Interviewer: The starting design is a nanobody with this sequence: EVQLVESGGGLVQPGGSLRLSCAASGRTSSIYNMGWFRQAPGKGRELVASIFIGSGETYYPDSVEGRFTISRDNAKRMVYLQMNSLRAEDTAVYYCAALAEYSSFSFFLYWGQGTQVTVSS

Its target is a YqcC-like domain-containing protein from an unclassified Halothiobacillus: MGGAIMASKTPSASELFSLLDEIAHILREIGLNTERPTDAAMASTAPFCFDTLAFHAWLEWVFLPRMQQTIEQERNLAAPCNIAPLAEYQFATYAEPTHHLLALLTELDTQINAYFHLPMENQK

The predicted pose of the binder on its target:
């Protein structure tokens, strides 16, 4: 993974899975991993399960597995992946050192969109 | 596209109060959370209040809890920040923010232009 995301190179599924694994690793490293939530909590229809899950629990148990499954099953995305703005907003309340995690989620947006041939989102 | 316009900033003495307003317009139907951030000179942007549309649940960091109150008028697509017991360290540019969800993997964060709050004798 060269760090720079260029339109001339599309990442492989294997590279995406490595990035997803790295995000999960950083969650554990900074102490944000959790016990598995209940099936009911994870079945919430609110955006990112905000009514039943902490954001980092939703990342670990809902977002990452769903993204992996989406890639494995070659399903289409309804819109470009754009998780970094949500993460930035949510991590603003965290005491833990989330800057590296946010950088990885930003890279994930770029890499996922390149993989699915979707436009880059430019939100700030 | 969402546009946010803040108002209500100004100069106030320590211990005083201000009320900031944020008007949201455009494609506002997907907004599920709104909030206020502030940025003091030489510092990063810091969240000071947020509110979820559906639940009404609010969040405040310790630095402002008990002094600041966020509220929303859903019919008018307005968000307010009532700031009481203001201190010199509350001096900053205050930004309204809105978070929208378009799919389970796609979230957008919109910002206003900012309004200056200065707490000074």
């Amino acid at each position: 993974m060269g760090g720079a995301i260029m339109a001339s190179k599309t990442p492989s599924a294997s590279e995406l899975f490595s990035l997803l694994d790295e995000i999960a690793h950083i969650l554990r490293e900074i102490g944000l991993n959790t016990e598995r939530p209940t099936d009911a909590a994870m079945a919430s229809t609110a955006p990112f399960c905000f009514d039943t899950l902490a954001f980092h629990a939703w990342l670990e148990w809902v977002f990452l597995p769903r993204m992996q499954q989406t890639i494995e099953q070659e399903r289409n995305l309804a819109a470009p992946c754009n998780i970094a703005p949500l993460a930035e907003y949510q991590f603003a309340t965290y005491a833990e050192p989330t800057h590296h995690l946010l950088a990885l989620l930003t890279e994930l947006d770029t890499q996922i969109n390149a993989y699915f041939h979707l436009p880059m989102e430019n939100q700030k | 596209e969402v546009q946010l316009v803040e108002s209500g900033g100004g100069l106030v003495q320590p211990g005083g109060s201000l009320r900031l307003s944020c008007a949201a317009s455009g494609r506002t139907s997907s907004i599920y959370n709104m909030g206020w951030f502030r940025q003091a000179p030489g510092k990063g942007r810091e969240l000071v209040a947020s509110i979820f549309i559906g639940s009404g649940e609010t969040y405040y960091p310790d630095s402002v809890e008990g002094r600041f109150t966020i509220s929303r008028d859903n019919a008018k697509r307005m968000v307010y920040l009532q700031m009481n017991s203001l201190r010199a360290e509350d001096t900053a540019v205050y930004y309204c923010a809105a978070l929208a969800e378009y799919s389970s993997f796609s979230f957008f964060l919109y910002w206003g232009q900012g309004t200056q709050v200065t707490v000074s004798s």

How does the nanobody sit?

Designer: Every structure and binding effect here is computed, not measured. Numbering is sequential along each chain, and residues are the binder's unless I say target. In CDR3, F105 and F107 lie against hydrophobic side chains and pair their backbones with target N82. Y32 in CDR1 covers target P47, F48 and F50, while N33, F37, S50, L99 and L109 surround target Y89.

Interviewer: Weaker or stronger with S106N?

Designer: Weaker, by prediction. This CDR3 asparagine keeps serine's hydrogen bond to the target P80 backbone, touches target A79 and bonds to target E121. But F107 loses target W58, which may outweigh those gains.

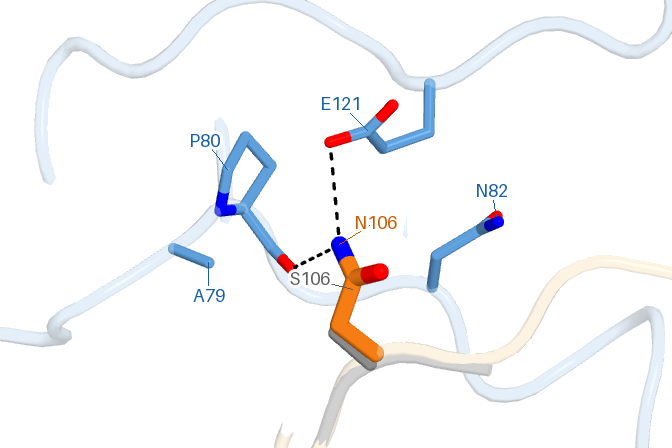
S106N, old side chain gray and new orange, with target A79, P80, N82 and E121 in blue. Throughout, dashed lines are the polar contacts of just the one model drawn; the discussion ignores those that don't recur across predictions.

Interviewer: What is the impact of Y32L, M34Y, G35Y and F108L?

Designer: Predicted binding falls sharply, with no reliable pose. G35 in CDR1 had a backbone bond to target Y89, and tyrosine might crowd that spot, but no mutation is isolated.

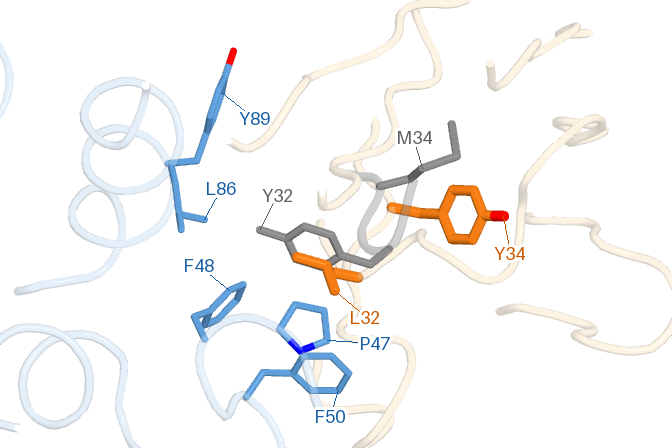
Y32L and M34Y with target P47, F48, F50 and Y89.

Interviewer: Does S104N strengthen binding?

Designer: No, modelled binding weakens. This CDR3 serine grazed target W58 and F63. Asparagine rests against target R66 instead, and Y32 loses target F50.

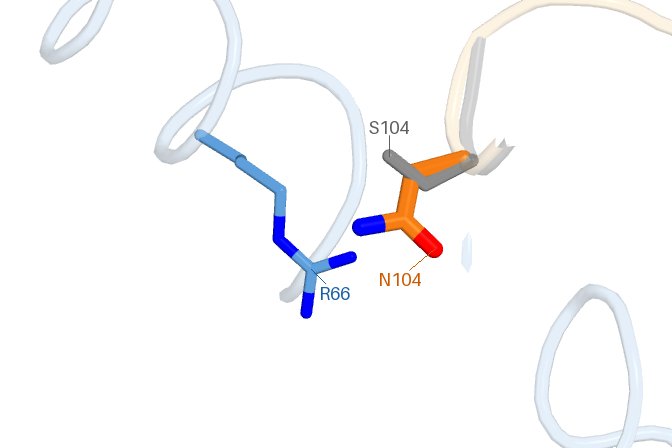
S104N with target R66.

Interviewer: Weaker or stronger with Y59P, F107L, F108I and Y110R?

Designer: Far weaker in the prediction, and the placement is uncertain. Y59 lay on target T93, and F107 on target F48, W58, I83 and L86. Losing either ring could contribute.

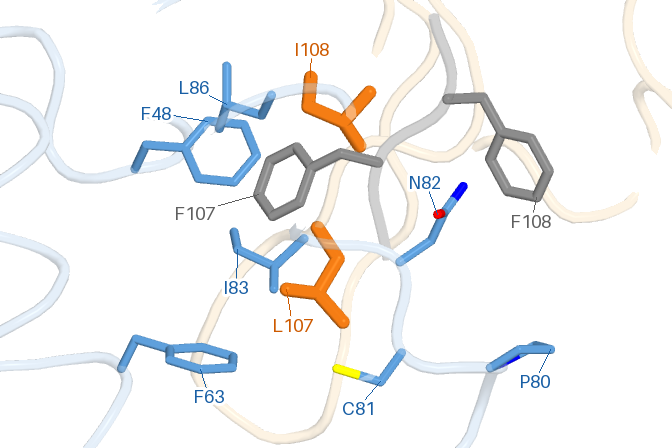
F107L and F108I with target F48, N82, I83 and L86.

Interviewer: What do F52R, S55D, F105L and S106N do?

Designer: Predicted binding increases, making this the current lead. At 105, leucine keeps target F63 and the backbone pairing, but trades target R66, M67, L77 and C81 for W58 and I83, perhaps a better hydrophobic fit. In CDR2, R52 still meets target F50 and D55 has no steady contact. N106 only brushes the target, and S50 gains a hydrogen bond to target Y89 as N33 loses one. The credit belongs to the set.

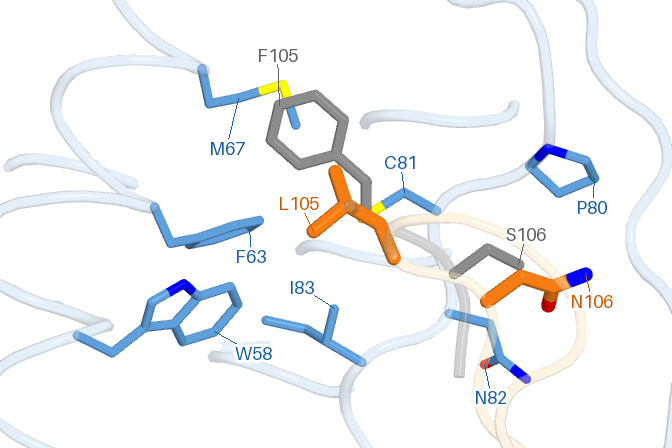
F105L and S106N with target W58, F63, N82 and I83.

Interviewer: Do S50P, R52P, S103R and L105F improve on that?

Designer: No, computed binding weakens greatly, although R103 now rests on target A79. Proline removes S50's hydrogen bond to target Y89 and R52's contact with target F50. Two prolines may also strain CDR2.

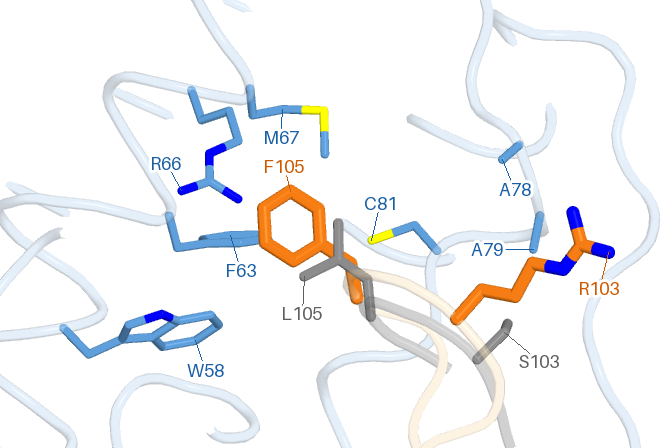
L105F and S103R with target W58, F63, R66 and A79.

Interviewer: Weaker or stronger with E101Q?

Designer: Stronger, as modelled, so it joins the current lead. Both CDR3 side chains lie against target P47, and Y110 loses target Q123. The contacts don't explain the gain, though a neutral amide may suit a nonpolar neighbour better than a charge does.

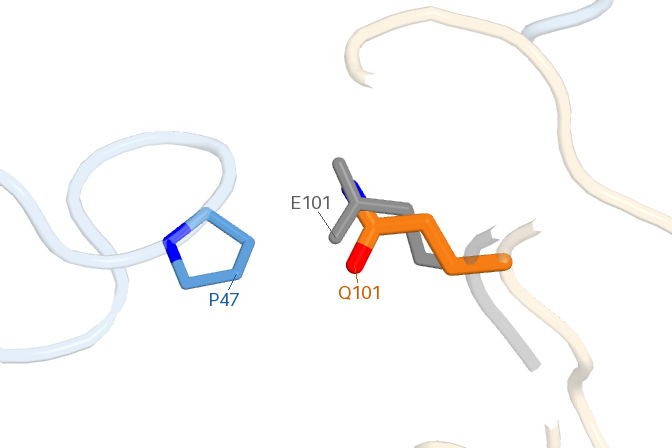
E101Q with target P47.

Interviewer: How do Y32L, L99T, L105S and N106F affect binding?

Designer: It is predicted to drop steeply, without a dependable pose. L99 touched target L86 and Y89, and L105 sat against target W58, F63, C81 and I83. Small polar replacements plausibly serve both patches poorly.

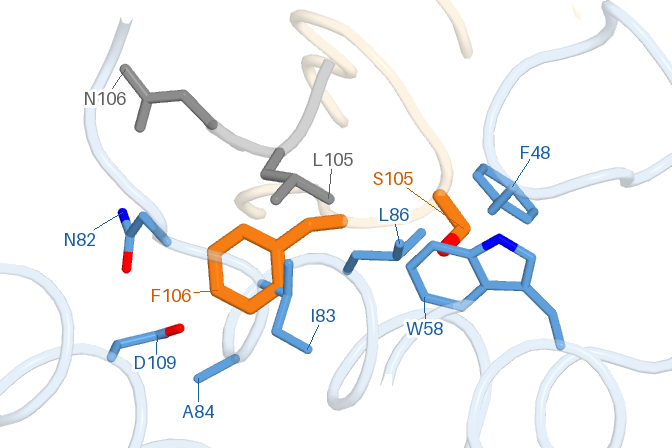
L105S and N106F, laid onto the earlier design's pose, with target W58, N82 and I83.

Interviewer: Does N106Q beat the current lead?

Designer: No, expected binding is much weaker. Asparagine only skimmed target P80 and N82. The longer glutamine bonds to the target A79 backbone while L105 loses target W58, so the new bond may cost neighbouring packing.

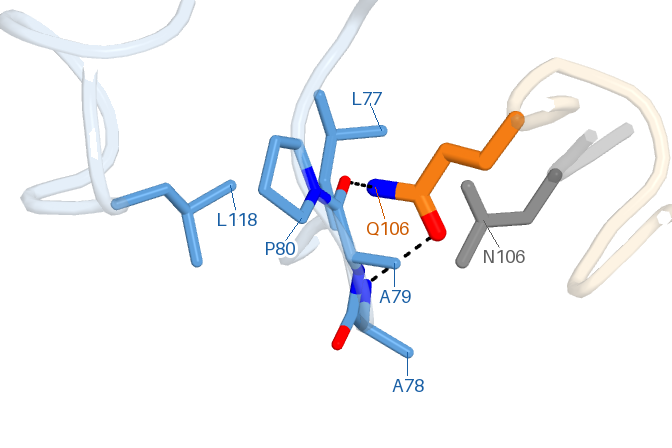
N106Q, with the old binder laid onto the new pose, near target A79 and P80.

Interviewer: Weaker or stronger with the reversion N106S?

Designer: Much weaker, by prediction. Serine grazes target A79 and P80, and L105 loses target W58 and I83. Serine was preferred in the starting design, so the choice here seems to depend on other residues, possibly 105.

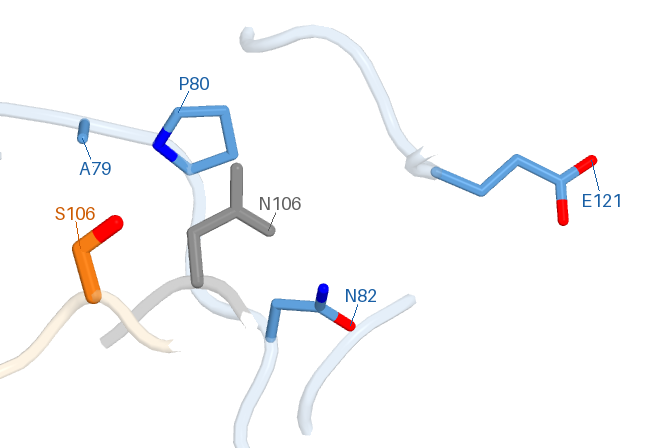
N106S with target A79, P80 and N82.

Interviewer: What is the effect of S50T, L99Q, L105F and F107Y?

Designer: Computed binding decreases greatly, and no trustworthy pose emerges. L99 and F107 both touched target L86, so adding polar groups there may hurt, but the four mutations can't be separated.

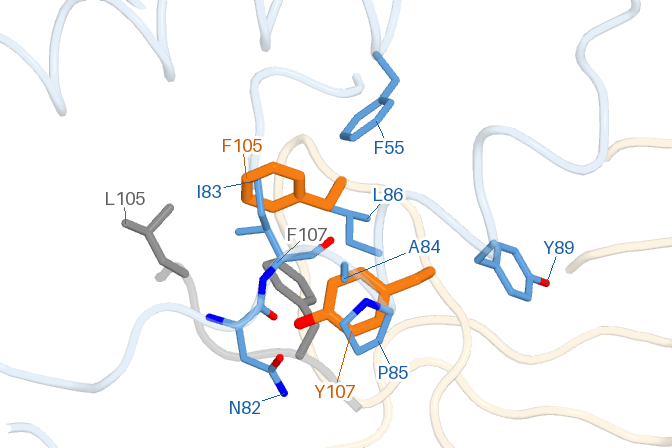
F107Y and L105F, laid onto the earlier design's pose, with target N82, I83 and L86.

Interviewer: Does F108I give stronger binding?

Designer: No, it is predicted to be far weaker. This CDR3 ring lay on target E121 and N122. Isoleucine only brushes target N82, P85 and Q123, and the binder shifts position.

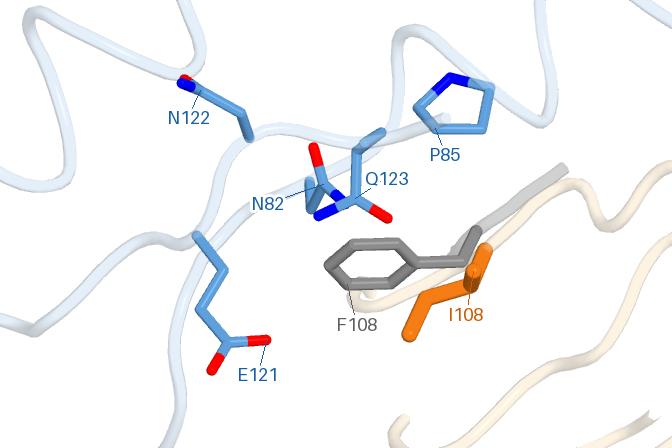
F108I with target N82, P85, E121, N122 and Q123.

Interviewer: Weaker or stronger with N33R?

Designer: Far weaker, as modelled. Both CDR1 residues touch target Y89, so contacts offer no explanation. A long, charged side chain may fit badly beside that closely surrounded ring.

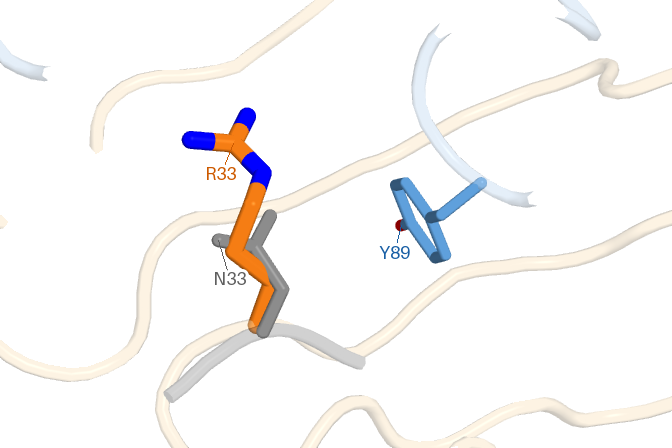
N33R with target Y89.

Interviewer: What does R52Y do?

Designer: Predicted binding decreases. Tyrosine still meets target F50, but Y32 trades target F48 and F50 for P47, and the hydrogen bond to target Y89 passes from S50 to N33. The ring may disturb its neighbours.

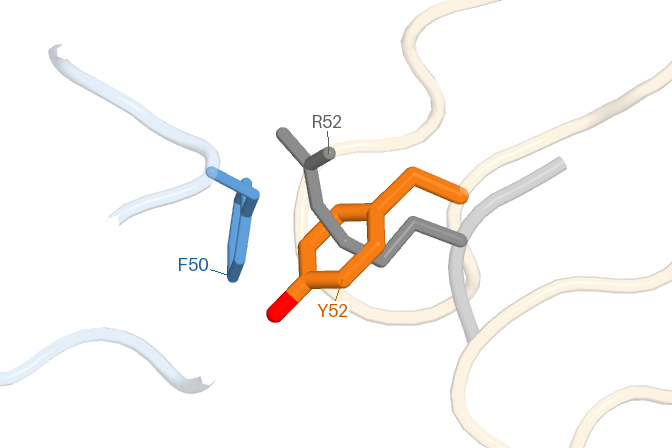
R52Y with target F50.

Interviewer: Do Y59L, L105F, N106H and L109S strengthen binding?

Designer: No, it weakens greatly in the prediction, leaving the pose uncertain. L109 lay along target P85, E88 and Y89, and Y59 on target T93. Smaller side chains might loosen the hold on that helix.

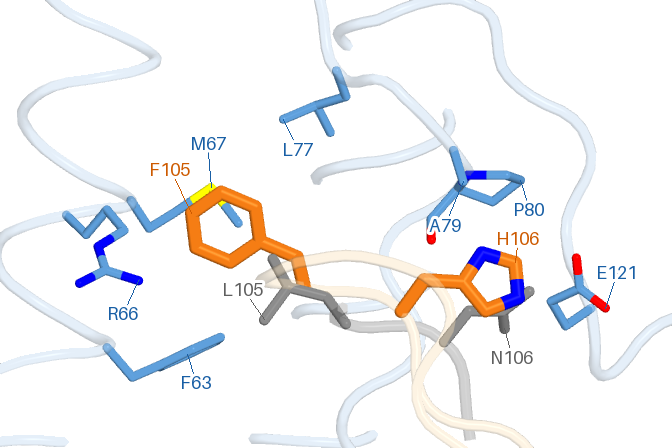
L105F and N106H with target F63, M67, A79 and P80.

Interviewer: Weaker or stronger with F108L?

Designer: Much weaker, as computed. Leucine keeps target E121 but loses target N122, suggesting that this design benefits from the ring's broader contact with the target's tail.

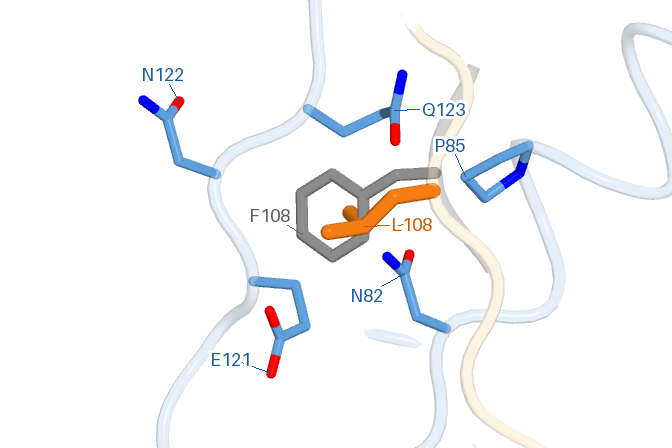
F108L with target E121, N122 and Q123.

Interviewer: What is the impact of Y32M?

Designer: Predicted binding increases, and this becomes the current lead. Tyrosine touched target F48 and F50, while methionine reaches target P47 as well. Its flexible, nonpolar chain probably follows that hydrophobic loop more closely.

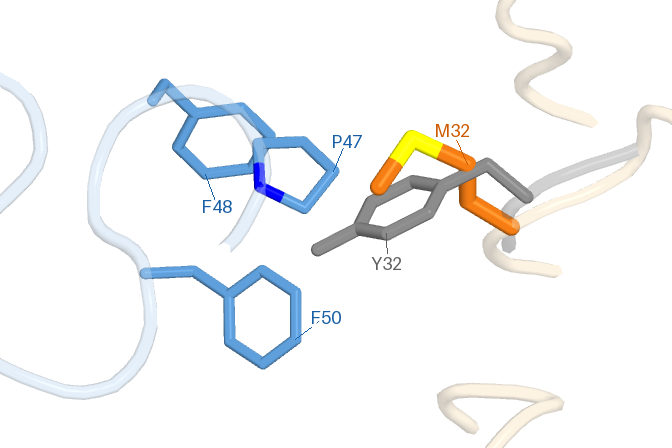
Y32M with target P47, F48 and F50.

Interviewer: Does F108I strengthen this design?

Designer: No, modelled binding roughly matches the current lead, so F108 stays. The ring here touches target N122, Q123 and K124, whereas isoleucine meets target E121 and Q123. The same mutation was costly before Y32M, so the ring's value appears to depend on context.

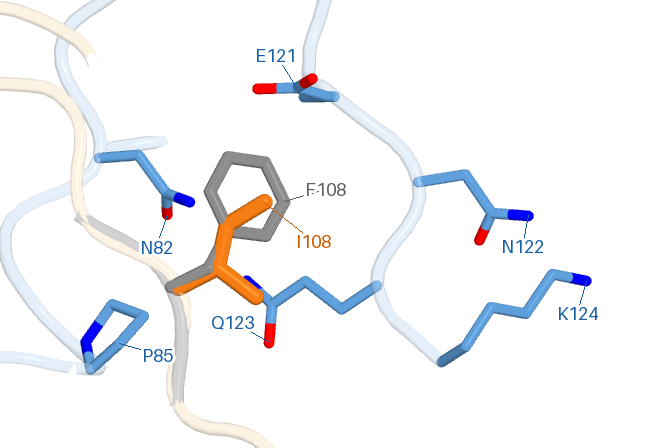
F108I with target E121, N122, Q123 and K124.

Interviewer: Which design is best overall?

Designer: The one carrying Y32M, F52R, S55D, E101Q, F105L and S106N. It has a confidently modelled interface and is predicted to bind far better than the start: EVQLVESGGGLVQPGGSLRLSCAASGRTSSIMNMGWFRQAPGKGRELVASIRIGDGETYYPDSVEGRFTISRDNAKRMVYLQMNSLRAEDTAVYYCAALAQYSSLNFFLYWGQGTQVTVSS

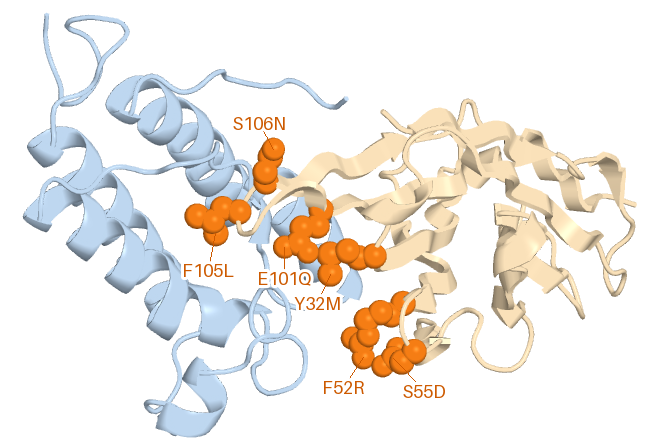
The final complex, target pale blue and binder pale orange, with side chains changed from the start as orange spheres.

Interviewer: What does this target want from a binder?

Designer: The predictions favor hydrophobic side chains at 105 and 107, with both backbones paired to target N82. The best design puts leucine against target W58, F63 and I83, and phenylalanine against target F48, I83 and L86, though neither position is varied alone. It surrounds target Y89 with small polar N33 and S50 and nonpolar F37, L99 and L109.

Along the target loop from P47 to F50, single mutations favor methionine over tyrosine at 32, glutamine over glutamate at 101, and arginine over tyrosine at 52. Asparagine is preferred at 106 in designs with L105, and phenylalanine is the safest choice at 108.

The predictions disfavor arginine at 33 and extra hydrogen bonds at 106 that come with lost hydrophobic packing. More tentatively, since these mutations come in groups, they argue against prolines in CDR2 and polar replacements at 99, 105, 107 and 109.